Mutating a minibinder against a DUF2493 domain-containing protein

The target is a DUF2493 domain-containing protein from Coprobacillaceae.

Target sequence: MAKVVIAGPRNFTNKEFIFSKLLELEILYHDGKDWTEIVEGGAKGVDTIAKQYAEEFSYPLKEFPADWDKYGKSAGPLRNQQMAEYSDVLIAFYNGSRGTSNIIKQAMQHGLTIHIIPIQ

Starting binder sequence: MLTLDVDRDGDNIIFSFTVTDDDGDIRLKMSFIFTKDEAEKLYLVFDVFKEAYPEFGVNREEARRFIKKAFEEMFNEEEEQ

Computed backbone of the complex, before any changes:
Amino acid sequence: MAKVVIAGPRNFTNKEFIFSKLLELEILYHDGKDWTEIVEGGAKGVDTIAKQYAEEFSYPLKEFPADWDKYGKSAGPLRNQQMAEYSDVLIAFYNGSRGTSNIIKQAMQHGLTIHIIPIQ
Amino acid sequence: MLTLDVDRDGDNIIFSFTVTDDDGDIRLKMSFIFTKDEAEKLYLVFDVFKEAYPEFGVNREEARRFIKKAFEEMFNEEEEQ
């Protein structure tokens, strides 16, 4: 059983590509563990499409929104830390963006299994 | 200890990186999922390892060497078929 963080840039909105890669990974495995929950950070782009994926495929969804009003510039990294602490797997759609680099680093530090899917 | 595994599944080429400590416990487990049309993005592997390098004992030259070997191994198998 695995709680899966799906992350990526705010400006990547290719739903068909994202869905196809998520379906491929779900079929391929996690060492025999089924996905039990989708986790995302409440941002535009990949996060929003991850929410749509959970809705369409009937996964429970856990959203960790960043509290910019309370934490300012630290809100994103704090939210990413919460997701890494909660979860078992990270799937990152990655083009080198700083926000996605941060969640990848947090996932490494928290011992998550990490799958990186290159994008433009 | 850093190990590299390469798997193929359909059009995907999967590079899996595992770092284990002296006790055999897994400290890092990650994979990169590419197609052949995305081979020019292999630099992203180095970019990610750059973030992990100090904590996991993987130096920059080792990471580059593993990426190069994985790319060559993949290409050689497909071209020799």

All structures and binding outcomes here come from computation, and none has been measured.

Problem 1. The template, meaning the best design so far, is initially the starting binder. Would the binder mutation V45S be expected to raise or lower binding?

Solution. Lower it, most likely. V45, in the binder's first helix, has no steady target contact, and serine only grazes target Y94, I116 and P118. Nearby, binder L44 loses its packing on target P118, and binder V48 loses target I116. Valine may help position these neighbours.

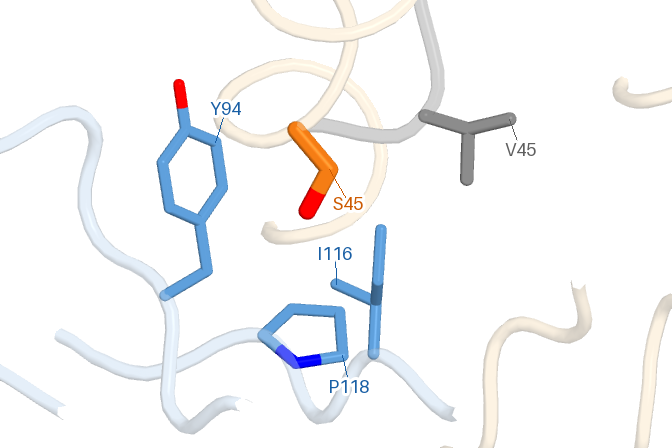
V45S near target Y94, I116 and P118, with the old binder overlaid on the new pose, the old side chain gray, the new one orange and target residues blue. Only one of the repeated predictions is pictured each time, with dashes for its possible hydrogen bonds; the discussion ignores those that don't recur across predictions.

Problem 2. Suppose F32L is introduced. What happens to binding?

Solution. Predicted binding decreases sharply. F32, on the binder's third strand, rests against target I116, and with leucine the binder cannot be placed reliably. Leucine is also hydrophobic, so the ring's size or shape probably matters.

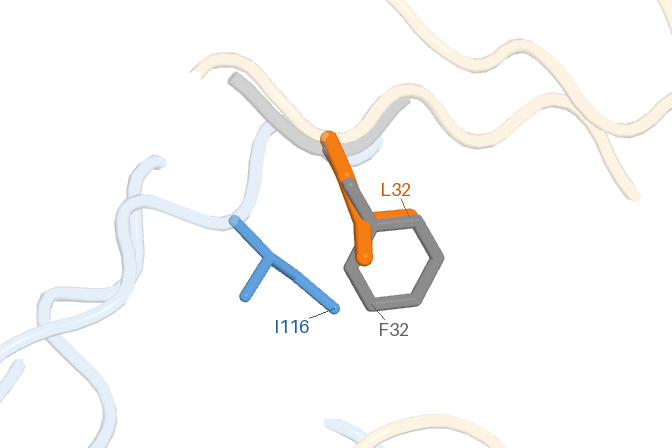
F32L with target I116.

Problem 3. In the computational model, does M30Y tighten or loosen the complex?

Solution. It loosens it greatly. M30, on the same strand, lies against target M108 and I114, while the tyrosine variant has no dependable pose. A hydroxyl may be poorly suited to this nonpolar patch.

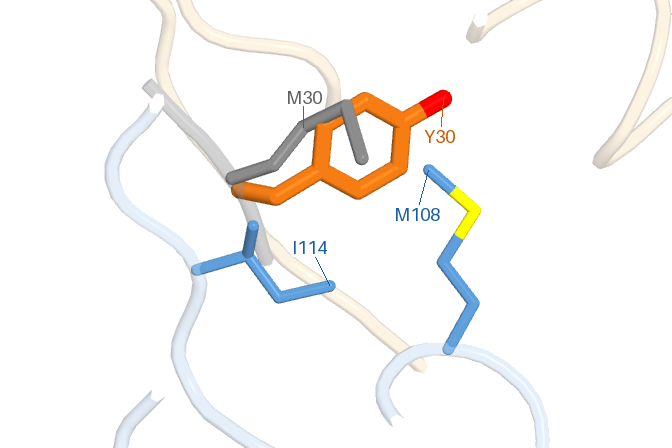
M30Y with target M108 and I114.

Problem 4. Is predicted binding better after R27V+I33V+D47M, or not?

Solution. It is much worse. On the template's third strand, R27 has no steady partner, while I33 touches target L25 and makes a backbone hydrogen bond with target I116. D47, in the helix, hydrogen-bonds to target Y94. The variant's placement is uncertain, and no mutation can be blamed individually.

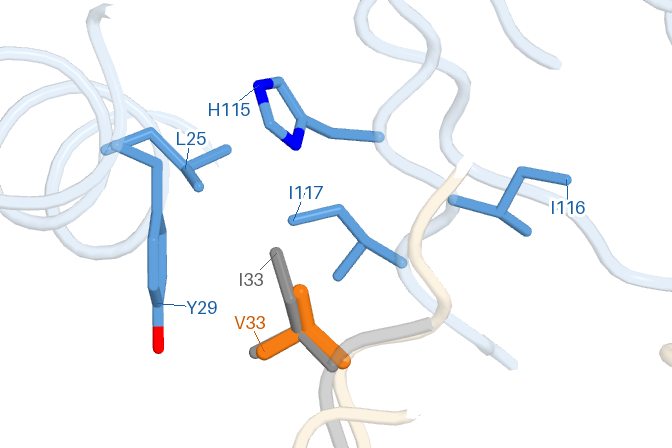
I33V with target L25, Y29, H115, I116 and I117.

Problem 5. What happens to binding in the I14L+L28Y+F56H variant?

Solution. It likely goes down. Binder I14, on the second strand, brushes target L28 and Y29. Binder L28 on the third strand and F56 in the helix both meet target M108. More polar side chains may suit that methionine less well, but there is no reliable pose to check this against.

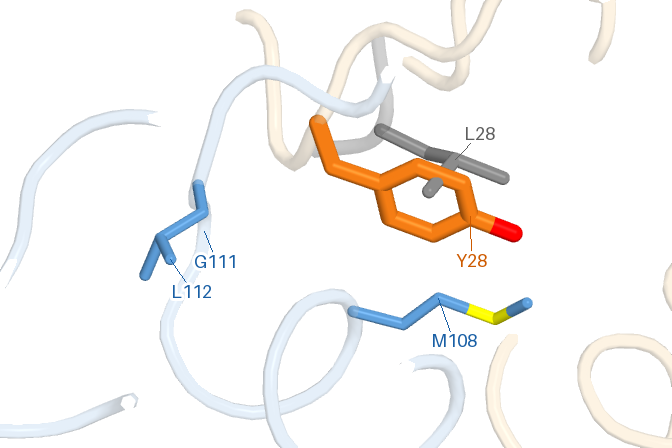
L28Y with target M108, G111 and L112.

Problem 6. Relative to the template, would M30I be expected to raise or lower binding?

Solution. Neither; binding would likely stay about the same. Isoleucine keeps the strand's hydrophobic contacts with target M108 and I114. Binder D47 gains packing on target Y94, and binder E51 on target K105 and M108, while binder V48 loses target I116. The template keeps methionine.

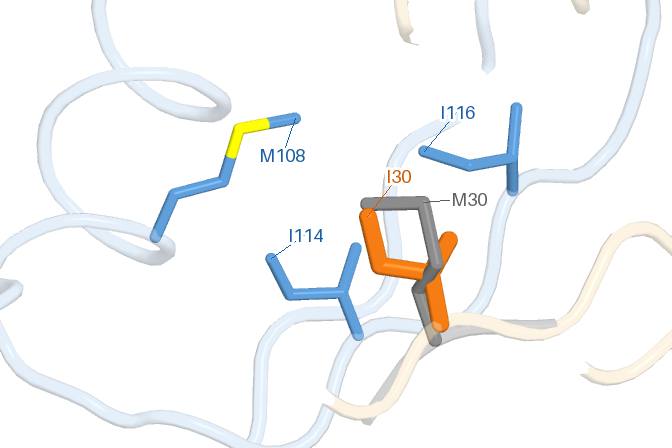
M30I with target M108, I114 and I116.

Problem 7. Does E55I tighten or loosen the modelled complex?

Solution. It tightens the complex. In the binder's helix, E55 scarcely reaches target Q109, whereas isoleucine settles against both M108 and Q109. A nonpolar side chain plausibly covers the methionine better than a charged one. Binder E51 also gains target K105 and M108, though binder L28 loses its packing on M108. E55I joins the template.

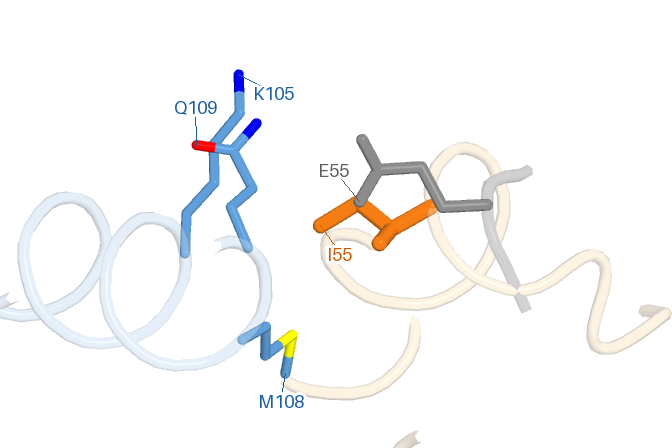
E55I with target K105, M108 and Q109.

Problem 8. Is binding expected to be better after F32M+L44F+F56M?

Solution. No, it is expected to be far worse. In the template, strand residue F32 meets target I116, while helix residue L44 meets target Y94, N95 and P118, and F56 meets target M108. The variant finds no convincing placement. Losing the F32 ring may contribute, given F32L, but this trial does not isolate it.

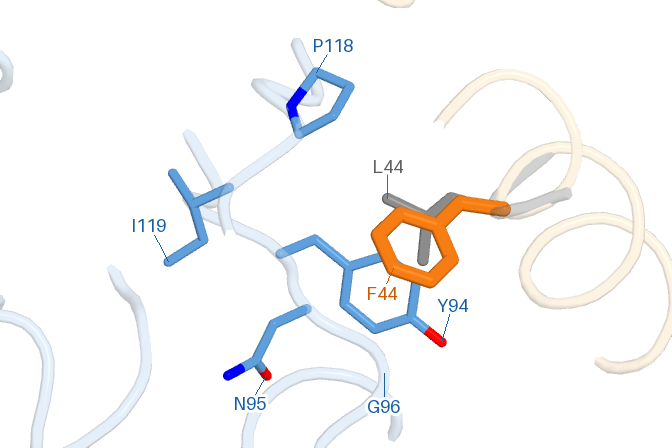
L44F with target Y94, N95 and P118.

Problem 9. What happens to binding in the V48A variant?

Solution. It likely drops steeply. V48 reaches from the binder's helix to target Y94 and I116, and with alanine no trustworthy complex emerges. Removing two methyl groups probably leaves this hydrophobic site underfilled.

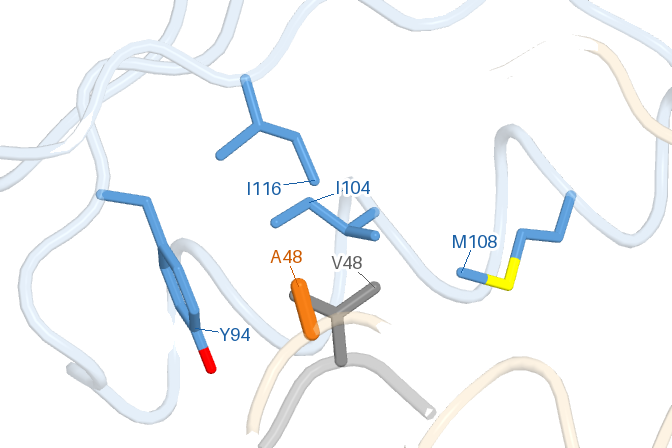
V48A with target Y94, I104, M108 and I116.

Problem 10. Would V48I be expected to raise or lower binding relative to the template?

Solution. Lower it, most likely. Isoleucine keeps target Y94 but trades I116 for I104, and binder E51 loses target K105. The extra carbon may nudge the helix. With both a smaller and a larger residue faring worse, valine seems the closest fit.

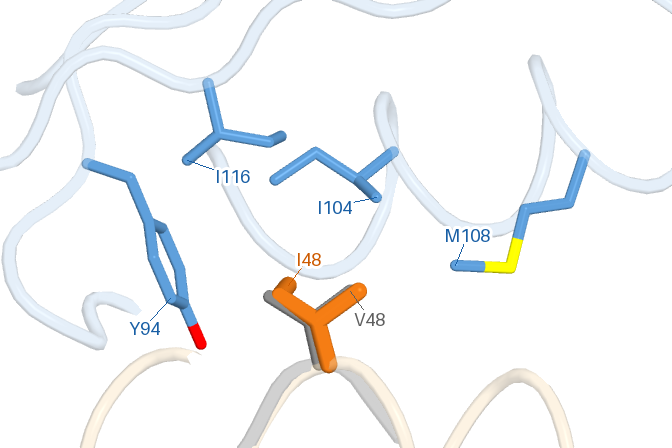
V48I with target Y94, I104, M108 and I116.

Problem 11. If E51D is introduced, what happens to binding?

Solution. Predicted binding stays roughly put. Helix residue E51 lies against target K105 and M108. The shorter aspartate retains the negative charge and the lysine contact, but both it and binder A52 lose M108, apparently at little cost. The template keeps glutamate.

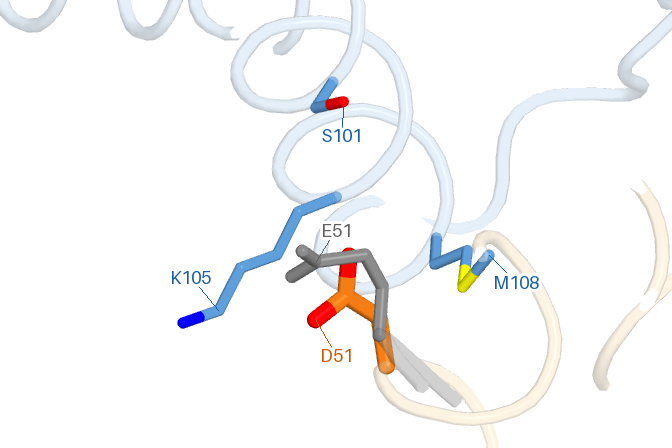
E51D with target S101, K105 and M108.

Problem 12. In the model, does M30W+S31Y+I33Y tighten or loosen the complex?

Solution. Neither; it is about as tight as before. The third strand keeps its backbone hydrogen bonds to target I114 and I116. W30 holds target M108 and I114 but loses I116. Y31 exchanges serine's hydrogen bond to target H115 for packing on T113 and H115. Y33 retains target L25 and adds packing and a hydrogen bond with H115. Target M108 gains binder L28 but loses binder E51 and F56.

The template is unchanged. Since tryptophan is tolerated in this company, bulk alone seems unlikely to explain M30Y.

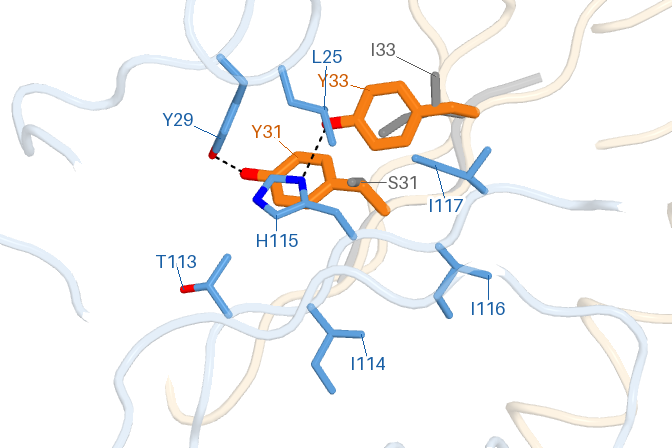
I33Y and S31Y with target L25, T113, I114, H115 and I116.

Problem 13. Is predicted binding better after E38Q+K41L+L44T, or not?

Solution. Better, yes. In the binder's loop, E38 only skims target P118, while glutamine, whose amide can donate a hydrogen bond, bonds to that proline's backbone. L41 keeps lysine's contact with target P118 and adds I119, a reasonable hydrophobic match. In the helix, T44 retains target Y94 but gives up leucine's contacts with N95 and P118.

Binder E40 also gains a hydrogen bond to target Q120, and binder V48 shifts from target I116 to I104. The credit cannot be divided, and all three mutations enter the template.

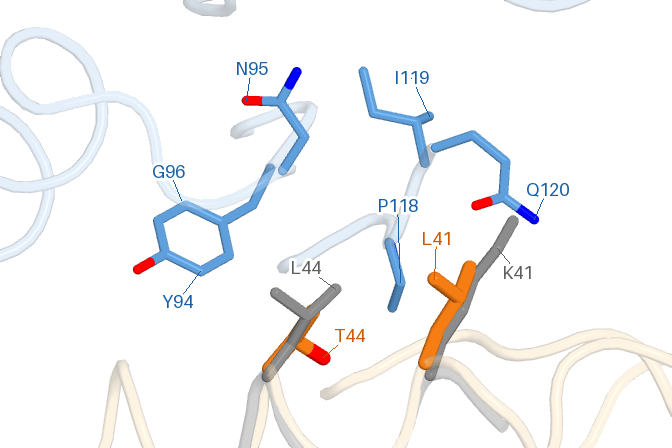
L44T and K41L with target Y94, N95, P118, I119 and Q120.

Problem 14. What happens to binding in the T18V+K29R+D47K variant?

Solution. It likely falls a long way. Binder position 18, on the second strand, has no steady target contact either way. On the third strand, R29 keeps the backbone bond to target I114 and touches T113, but loses lysine's salt bridge to target D31 despite keeping the charge. In the helix, D47's packing on target Y94 becomes a glancing contact of K47 with Y94 and G96. Binder V48 and E51 lose target I104 and K105, respectively. Any of these losses could contribute.

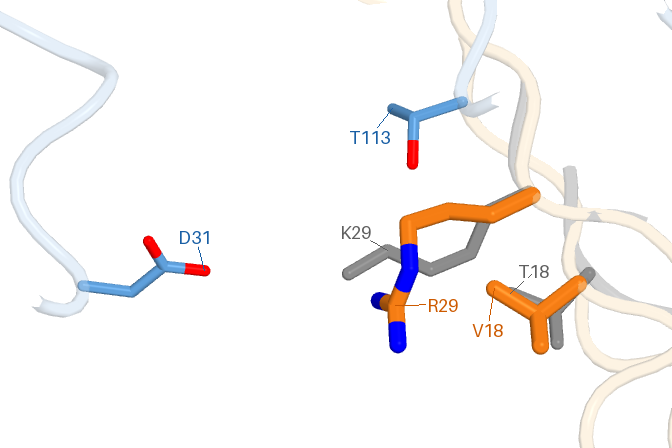
K29R and T18V with target D31 and T113.

Problem 15. Relative to the template, would K29R+F32M+A52I be expected to raise or lower binding?

Solution. Lower it greatly, most likely. R29 again trades the salt bridge with target D31 for contact with T113. Strand residue M32 still meets target I116, and helix residue I52 still meets target M108. Binder I33 gains target I117, and binder V48 moves from target I104 to I116, while binder N12 and E51 lose target K21 and K105, respectively. The missing salt bridge and aromatic ring are plausible causes, though neither is isolated here.

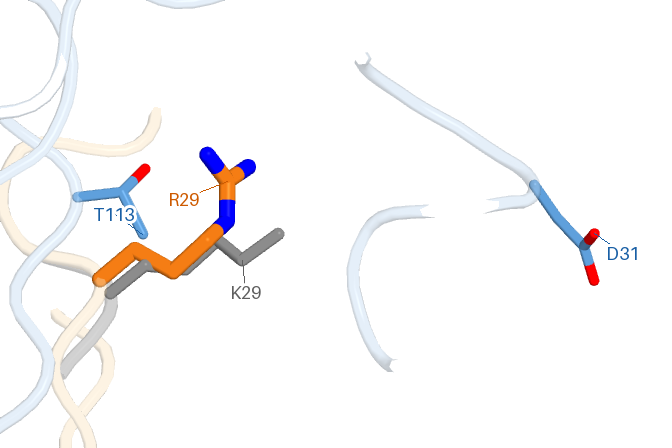
K29R with target D31 and T113.

Problem 16. Suppose the template receives L28D+F32M+E40M. What happens to binding?

Solution. Computed binding decreases substantially, and the pose becomes uncertain. On the binder's third strand, a charge replaces L28, which lightly touches target M108 and I114, and F32 loses its ring beside target I116. In the loop, methionine replaces the glutamate that hydrogen-bonds to target Q120. Each could be costly.

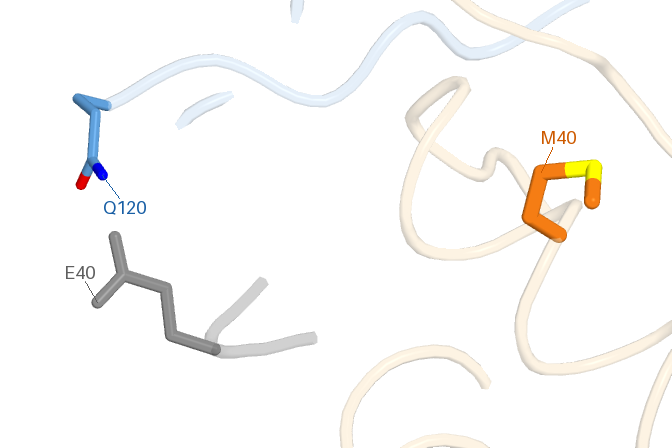
E40M with target Q120, the variant overlaid on the earlier design's pose.

Problem 17. Does K29V+Q38W+T44I tighten or loosen the modelled complex?

Solution. It loosens the complex. Strand residue V29 keeps the backbone bond to target I114 and touches T113, but cannot form a salt bridge with D31. Loop residue W38 loses the hydrogen bond to target P118 and finds no steady partner. In the helix, I44 adds target P118 to Y94, while binder D47 and E51 lose target Y94 and K105, respectively. The added packing apparently cannot offset the losses.

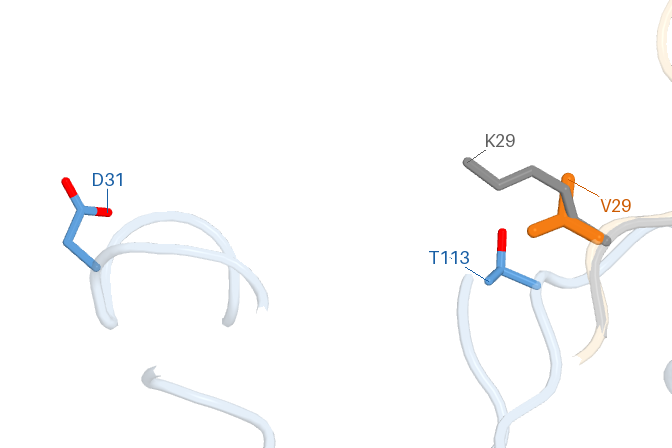
K29V with target D31 and T113.

Problem 18. Is binding predicted to be better after K29G+F32A+I33L?

Solution. No, the prediction is far worse, with no credible pose. These third-strand mutations remove the lysine paired with target D31 and the ring against target I116, and reshape the side chain on target L25. All three new residues also favor strands less, which might weaken the backbone pairing.

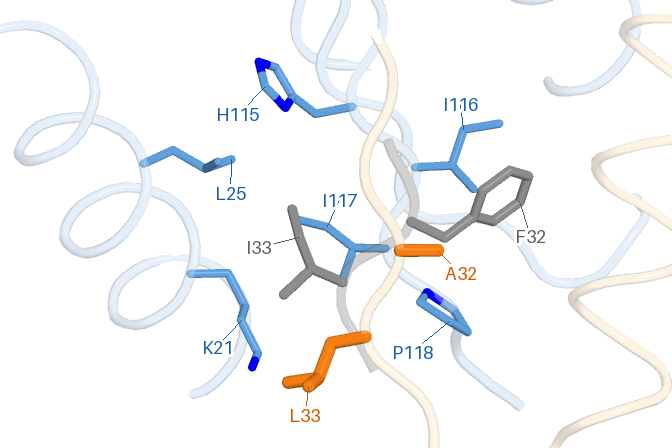
I33L and F32A with target K21, L25, I116 and P118.

The best design is the template from trial 13, carrying E38Q+K41L+L44T+E55I. It is predicted to bind far better than the starting binder, and its interface is modelled with confidence.

Final binder sequence: MLTLDVDRDGDNIIFSFTVTDDDGDIRLKMSFIFTKDQAELLYTVFDVFKEAYPIFGVNREEARRFIKKAFEEMFNEEEEQ

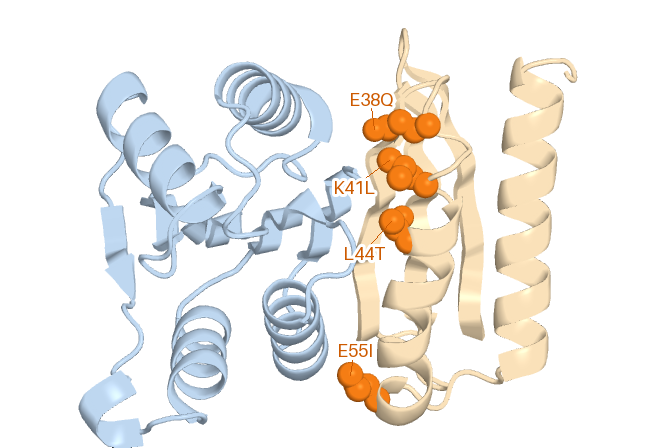
The final complex, with the target pale blue, the binder pale orange and side chains that differ from the start as orange spheres.

The predictions favor a binder strand whose positions 29, 31 and 33 pair through the backbone with target I114 and I116. Along it, they favor lysine at 29 for target D31, phenylalanine at 32 for target I116, and a hydrophobic side chain at 33 for target L25. Methionine or isoleucine serves at binder position 30, against target M108 and I114.

In the binder's helix, they favor valine at 48 beside target Y94 and isoleucine at 55 against target M108 and Q109, with either acidic residue at 51 near target K105. Binder Q38, L41 and T44 are favored as a set, supplying a hydrogen bond to target P118 and packing on P118, I119 and Y94.

The predictions argue against serine at binder position 45, tyrosine at 30, resizing V48 and replacing F32. Every variant that replaces K29 also fares worse, even with arginine, although that evidence comes only from combined mutations.